The target is a phage tail assembly protein from Roseobacteraceae, or possibly one domain of it. The site is a largely hydrophobic surface of helices and loops, rich in methionine and phenylalanine, and the binder is a nanobody.

Target sequence: MFNIIERPTFTRTVKVRVPKDDGVDEQDFKATFNAMDDDAFNGLGMMDIEGTKEFLRQAVVSLDDLTGADGKPIPYSEEIREAVFKLAYARVALMGAFHNGMMGALPGN

Starting nanobody: QLQLVESGGGLVQAGGSMRLSCAASRNTEFMAVGWHRQAPGKQRELVAKIFFILTGYADSVKGRFTISRDNTKNTVYLQMNSLKVEDTAVYYCAAFDFLTEELYWGQGTQVTVSS

Computed backbone of the complex, before any changes:
């Protein structure tokens, strides 16, 4: 049975390559996404950094397993979401995780 | 670093059809690609966009224009049907690379719809 009313969600481990003095540090967290549809995508503006953030605001349900500089857990909030979205390497990792999650749903897999 | 080359424009009668192509110098699968147009005396406007399987359209072209992508050819297409005189414009291909967060533009191709 296909439910056309409820939008499915999926969770992925998001691996982030954080720049460091001698290369990158790979860190991870969990992101839960909505499956996007054409109606949500159609409402977005030009494809640019602000458009990417708006796409992610609509696609991301929650971010989990976030930690601060002191290593302590940070609970998800809109404020923390926006702080993550300001980081280019985090935006790239989130877009990749969303893309790969949606690719598993495409025909011919 | 990315070159975009539009082709397929020209003169067409109202009610006719035309297909624009945007050939990219490398793979654009992880990019958002859009078609914009600029009519004389008007600002450039987005008419269609594609990001992997998702597509979007301006209200003025919904049901008449279709954007599609062939990743094996690094090419994005704009199929324009039921053309109107008000569709006359220079059409530009643009791509936004999520990895570098850079926006690239093509040179544009003229579409002229005669009554």
């Amino acid at each position: 049975m296909f439910n056309i009313i409820e939008r499915p969600t999926f969770t992925r481990t998001v691996k982030v390559r954080v720049p460091k003095d001698d290369g990158v540090d790979e860190q991870d967290f969990k992101a839960t996404f909505n499956a996007m549809d054409d109606d949500a995508f159609n409402g977005l503006g030009m494809m640019d950094i602000e458009g990417t953030k708006e796409f992610l605001r609509q696609a991301v349900v929650s971010l989990d397993d976030l930690t601060g500089a002191d290593g302590k857990p940070i609970p998800y909030s809109e404020e923390i979401r926006e702080a993550v979205f300001k980081l280019a390497y985090a935006r790239v990792a989130l877009m990749g995780a969303f893309h790969n999650g949606m690719m598993g749903a495409l025909p011919g897999n | 670093q990315l070159q975009l080359v539009e082709s397929g424009g020209g003169l067409v009668q109202a009610g006719g059809s035309m297909r624009l192509s945007c050939a990219a110098s490398r793979n654009t699968e992880f990019m958002a690609v859009g078609w914009h147009r600029q009519a004389p005396g008007k600002q450039r406007e987005l008419v269609a966009k594609i990001f992997f399987i998702l597509t979007g359209y301006a209200d003025s072209v919904k049901g008449r224009f279709t954007i599609s992508r062939d990743n094996t050819k690094n090419t994005v297409y704009l199929q324009m049907n039921s053309l109107k005189v008000e569709d006359t414009a220079v059409y530009y291909c643009a791509a936004f690379d999520f990895l570098t967060e850079e926006l690239y533009w093509g040179q544009g191709t003229q579409v002229t719809v005669s009554s």

Numbering runs sequentially along each chain, with no antibody scheme. All the structures and binding outcomes here are predicted, not measured.

We begin with F30L, in CDR1, where the phenylalanine rests against target His99. Once it is made, the binder is predicted to grip about as tightly as before. Leucine reaches the same histidine, so the ring seems dispensable. The start remains our working design.

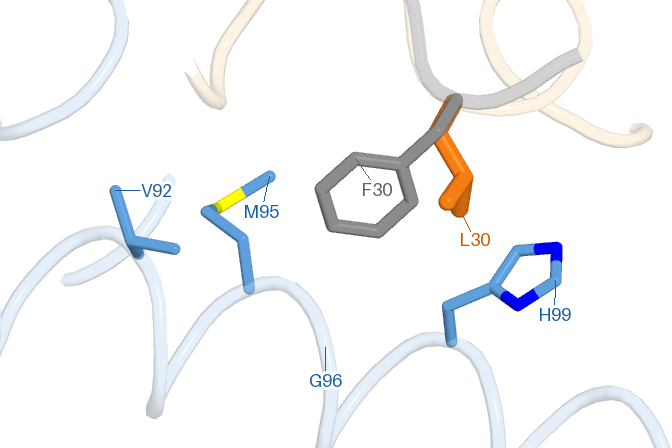
F30L is shown near target Met95 and His99, with the old side chain gray, the new one orange and the target's residues blue. Throughout, dashed lines are the polar contacts of just the one model drawn; the text follows the consensus of the predictions, so the two can differ.

Next comes F30L+F52A. In CDR2, Phe52 lies against target Phe98, His99 and Met102. The pair is a probable improvement and becomes the working design. Ala52 touches target His99 and Met103, while binder Glu29 and Phe51 gain contact with His99, and binder Ile53 with Met102. Since F30L alone was neutral, shrinking residue 52 likely lets its neighbors settle against this helix.

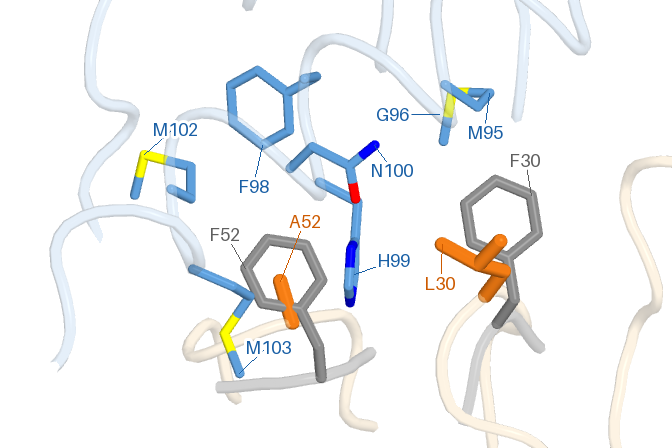
F30L+F52A is shown with target Phe98, His99, Met102 and Met103.

L54I+T55L stays in CDR2. Leu54 nestles among target Met36, Asp37, Phe41, Phe55 and Phe98, and Thr55 makes a backbone hydrogen bond to target Asp38. The prediction is a loss in affinity. The bond survives, but Ile54 misses Asp37 and Phe55, so its branching may fit poorly, though either change could be responsible.

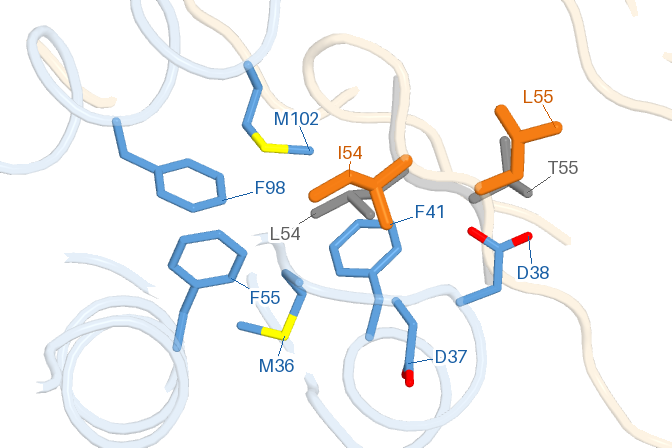
L54I+T55L is shown with target Met36, Asp38, Phe41 and Phe55.

A52H+T55W enlarges the alanine beside target His99 and Met103 and the threonine bonded to target Asp38. The binder is expected to hold more loosely. His52 hydrogen-bonds to His99, but Trp55 loses the backbone bond and only grazes the surface. Bulk at either position may displace the loop.

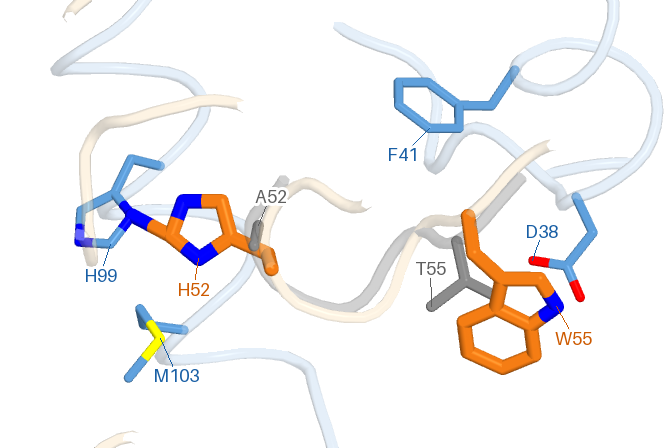
A52H+T55W is shown with target Asp38, His99 and Met103.

In G56S+F96L, the CDR2 glycine skims target Phe41 and Asn42, while the CDR3 phenylalanine covers target Met47, Asp48 and Ile49. This is a probable impairment. Ser56 makes fuller contact and Leu96 keeps the ring's partners, but binder Lys49 lets go of target Asn42. The two changes cannot be separated here.

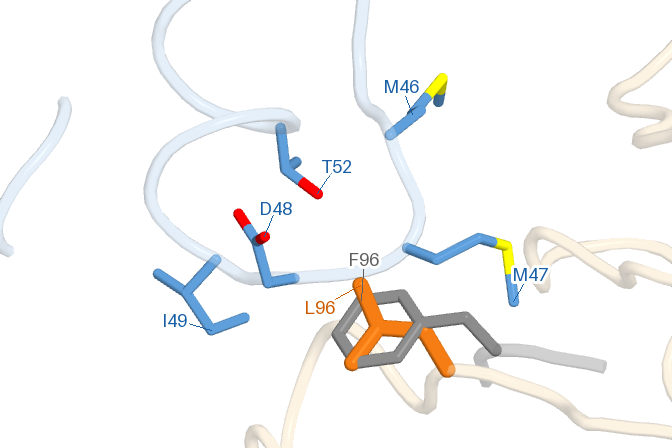
F96L is shown against target Met47, Asp48 and Ile49.

A52V+L103E alters the alanine by target His99 and Met103, and a CDR3 leucine that brushes target Met47. Computed affinity falls. Val52 hardly engages the helix, and Glu103 finds no steady partner. Valine may be too bulky, or a charge unwelcome beside methionine.

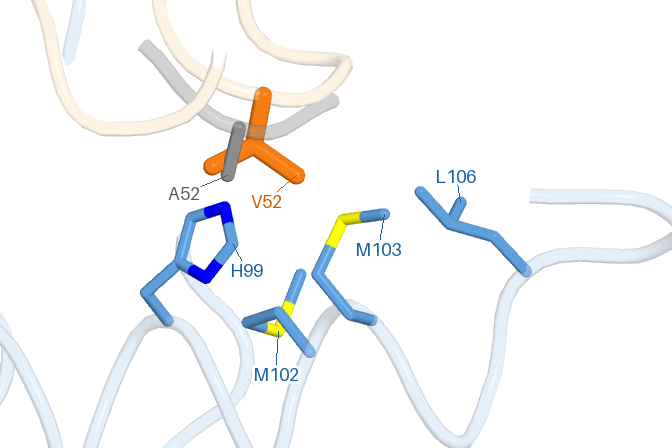
A52V is shown with target His99, Met102 and Met103.

L99E replaces a CDR3 leucine lying on target Val92. With it, the binder is predicted to grip more tightly, and the change joins the working design. Glu99 still touches Val92, and binder His36 loses target Met47. Glutamate may suit a partly exposed position, but the contacts do not explain the gain.

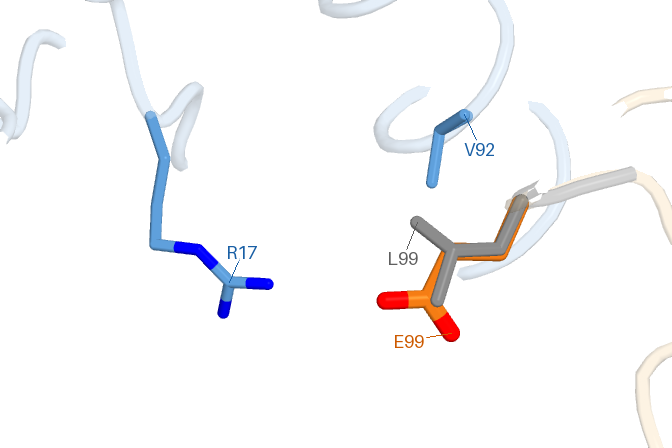
L99E is shown with target Arg17 and Val92.

F96G removes the ring covering target Met47, Asp48 and Ile49. A large impairment is predicted. Glycine scarcely reaches the target, and the binder's contacts around target Met46 reshuffle. The ring probably supplies buried surface that nothing nearby can replace.

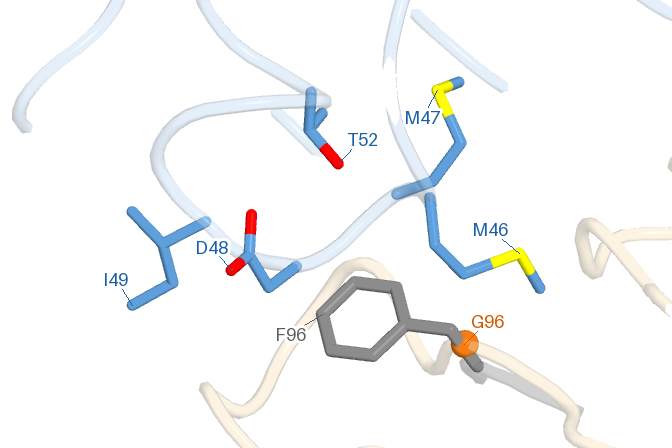
F96G is shown with target Met46, Met47, Asp48 and Ile49.

L30F+F96V restores the phenylalanine beside target His99 and swaps that same CDR3 ring for valine. Modelled affinity drops steeply. Phe30 keeps the histidine, but Val96 retains only target Met47, and binder Thr55 loses its bond to Asp38. Position 30 made little difference earlier, so valine's short reach is the likelier cause.

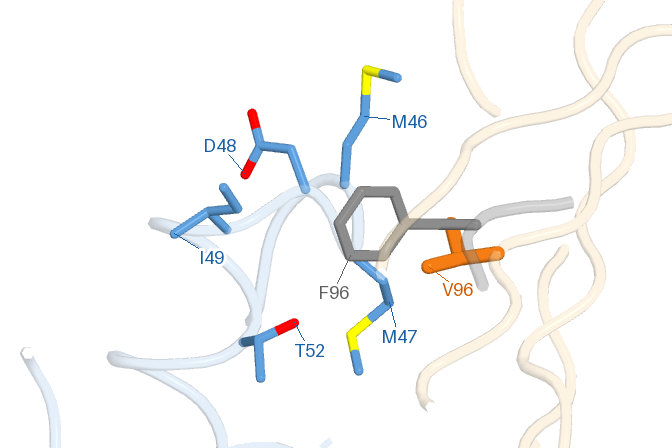
F96V is shown with target Met47, Asp48 and Ile49.

F51K changes a CDR2 residue surrounded by target Phe41, Met46, Phe55, Met95, Phe98 and His99. The predicted grip is far looser. Of those partners, lysine keeps only Phe41 and Phe55. It presumably fills this greasy pocket poorly and pays to bury its charge.

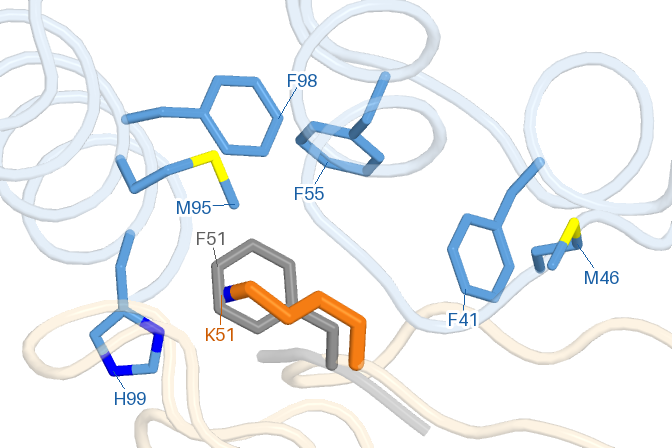
F51K is shown among target Phe41, Met46, Phe55 and Met95.

K49V+F51L changes the same pocket residue along with CDR2's Lys49, which hydrogen-bonds to the backbone of target Phe41 and Leu44. The result is a probable impairment. Val49 touches Phe41 without those bonds, and Leu51 reaches only target Phe41, Phe55 and Met95. An underfilled pocket is plausible, though neither change is isolated.

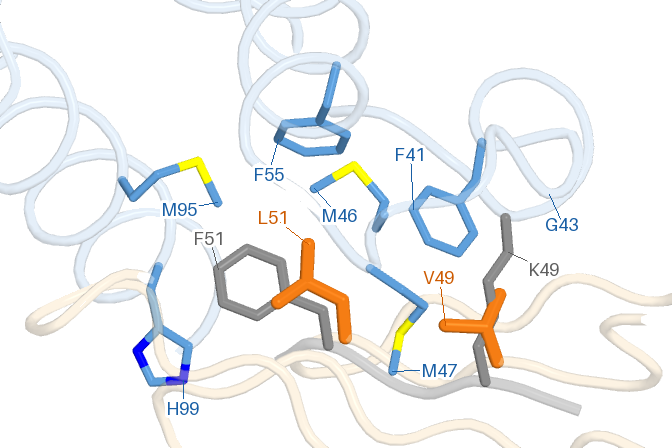
K49V+F51L is shown with target Phe41, Met46, Phe55 and Met95.

F96Y adds a hydroxyl to the ring over target Met47, Asp48 and Ile49. Predicted affinity is essentially unchanged, and phenylalanine stays. Tyrosine still covers Met47 and Asp48 and hydrogen-bonds to the backbone of Ile49, suggesting that either ring will serve.

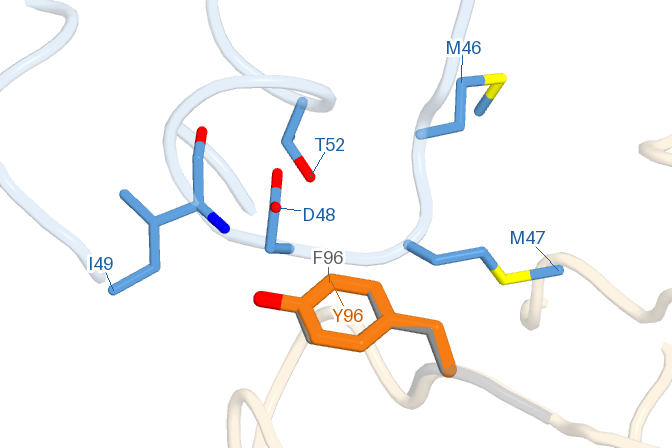
F96Y is shown against target Met47, Asp48 and Ile49.

L54W+G56S enlarges the leucine tucked between target Met36, Phe41 and Phe55, and the glycine near target Asn42. The binder is expected to hold far more loosely. Trp54 hydrogen-bonds to the Met36 backbone and Ser56 to Asn42, yet the indole misses target Phe55, and binder Leu30 and Ala32 lose contacts. The added bulk may shift the whole interface at a cost the new bonds cannot repay.

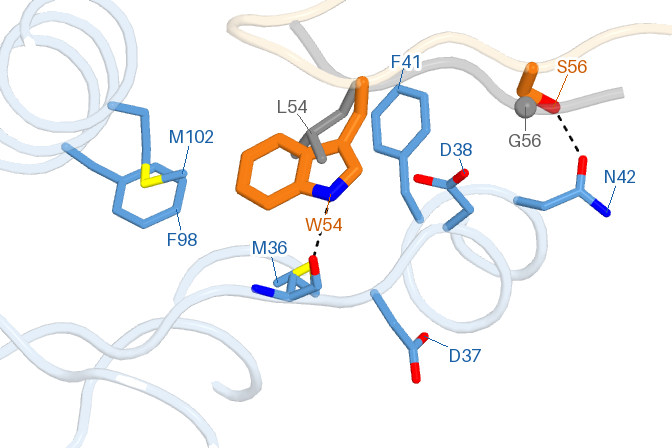
L54W+G56S is shown with target Met36, Phe41, Asn42 and Phe98.

A52V+F96Y changes the alanine on target His99 and the ring over target Met47. It is a probable impairment. Tyrosine sits as before and Val52 touches target His99 and Met103, but binder Phe51 loses His99. Because F96Y alone was neutral, valine likely accounts for the loss, again pointing to limited room at 52.

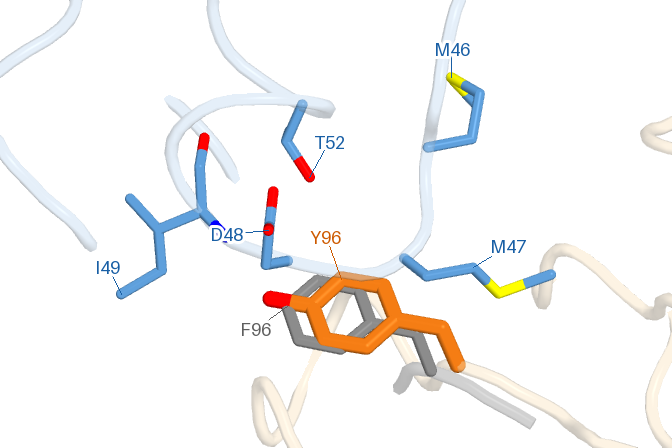
F96Y is shown with target Met46, Met47, Asp48 and Ile49.

F51N+E101M replaces the pocket phenylalanine and CDR3's Glu101, which leans on target Ile49 and forms a salt bridge with target Arg91. The computed loss in affinity is large. No reliable binding pose emerges, so there are no contacts to read. Losing both the hydrophobic anchor and the charge pair may be too much.

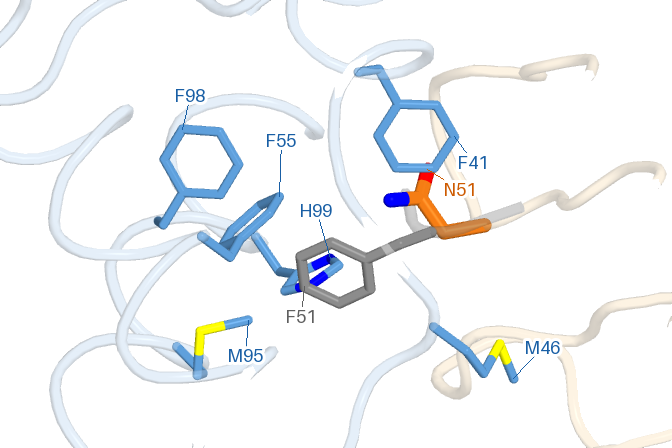
F51N is shown with target Phe41, Phe55, Met95 and Phe98.

In Y57L+A95F, the CDR2 tyrosine makes a backbone hydrogen bond to target Asn42, and the CDR3 alanine just brushes target Met47. The predicted grip is about the same, and neither change is kept. Leu57 preserves the bond, which needs no particular side chain, and Phe95 remains peripheral.

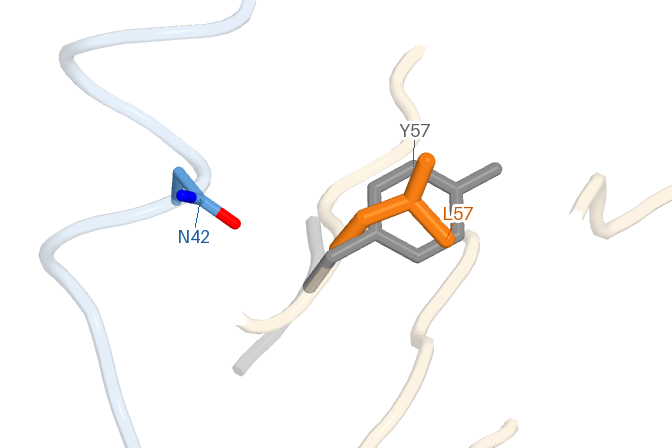
Y57L is shown beside target Asn42.

K49I+A52S changes the lysine bonded to the backbone of target Phe41 and Leu44, and the alanine on target His99. This is a probable improvement, and both enter the working design. The binder's new Ile49 lies against target Phe41, Leu44, Met46 and Met47. Ser52 hydrogen-bonds to His99, although binder Leu30 and Phe51 lose touch with it. Hydrophobic packing on the loop, a small polar partner for the histidine, or both could explain the gain.

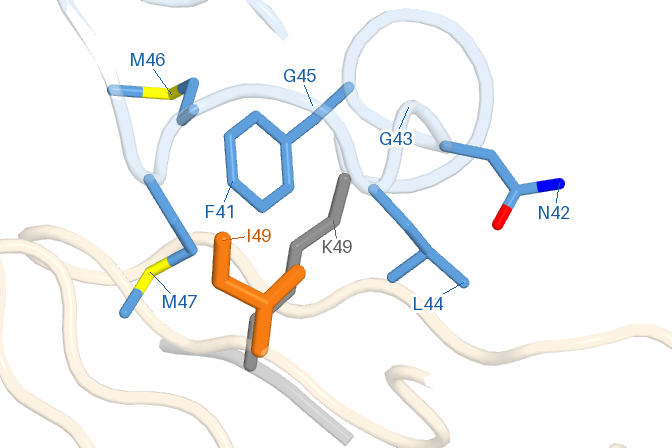
K49I is shown with target Phe41, Leu44, Met46 and Met47.

I49V trims that isoleucine where it meets the target's Phe41 and adjoining loop. Modelled affinity hardly moves, and isoleucine stays. Valine touches only target Gly43 and Leu44, so the fuller packing seems inessential. This also makes F51L the likelier cause of the loss with K49V+F51L.

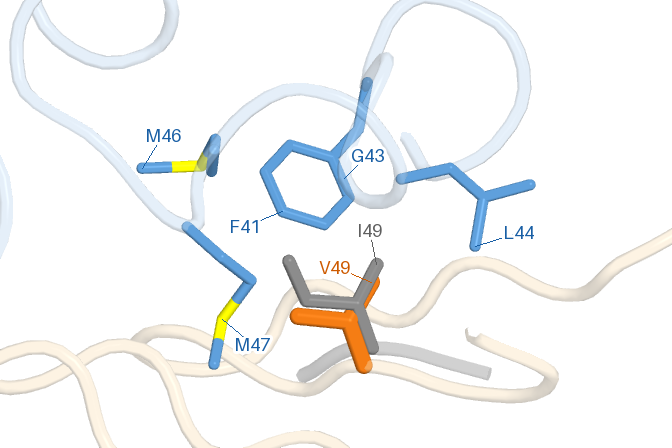
I49V is shown with target Phe41, Gly43 and Leu44.

G56L+L103A changes the glycine skimming target Phe41, Asn42 and Leu44, and the leucine now resting on target Met47. The binder is predicted to grip more loosely. Leu56 spreads along target residues 41 to 44, but Ala103 barely reaches Met47, and binder Ile49 loses it too. Crowding at 56 and uncovering the methionine are both plausible causes.

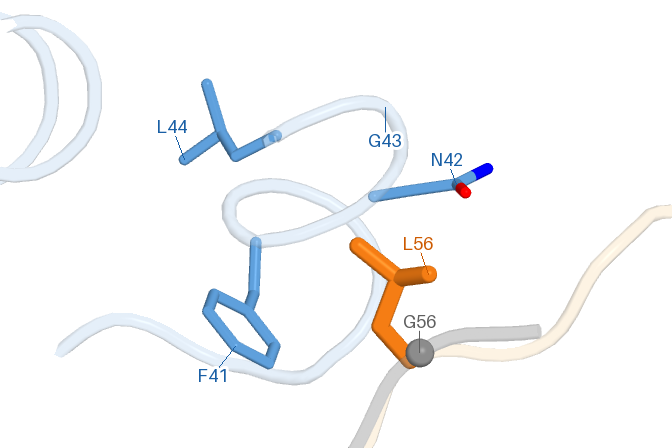
G56L is shown with target Phe41, Asn42, Gly43 and Leu44.

The best design of the series carries F30L+K49I+F52S+L99E. It is predicted to bind far better than the start, with a confidently modelled interface.

Final sequence: QLQLVESGGGLVQAGGSMRLSCAASRNTELMAVGWHRQAPGKQRELVAIIFSILTGYADSVKGRFTISRDNTKNTVYLQMNSLKVEDTAVYYCAAFDFETEELYWGQGTQVTVSS

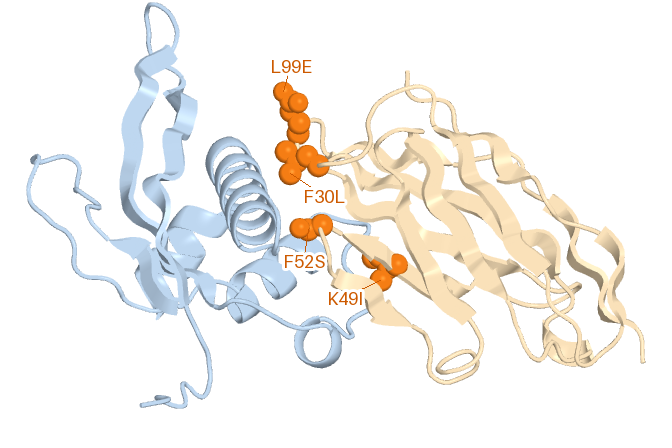
The final complex is shown with the target pale blue, the binder pale orange and the side chains that differ from the start as orange spheres.

The predictions favor a binder built around two aromatic anchors. Phe51 fills the pocket lined by target Met46, Phe55, Met95 and Phe98, and phenylalanine or tyrosine at 96 covers target Met47 through Ile49. Around these, they favor a small residue at binder position 52, alanine or serine, facing target His99. They also favor glutamate over leucine at binder position 99 and, alongside Ser52, isoleucine or valine at 49. Binder positions 30, 57 and 95 tolerate the alternatives tried.

The binder's Leu54, Thr55, Gly56, Glu101 and Leu103 look worth keeping, though each was changed only in combination. The things to avoid are a charged or smaller side chain at 51, loss of the ring at 96, anything valine-sized or larger at 52, and probably extra bulk from 54 to 56, even when it brings new hydrogen bonds.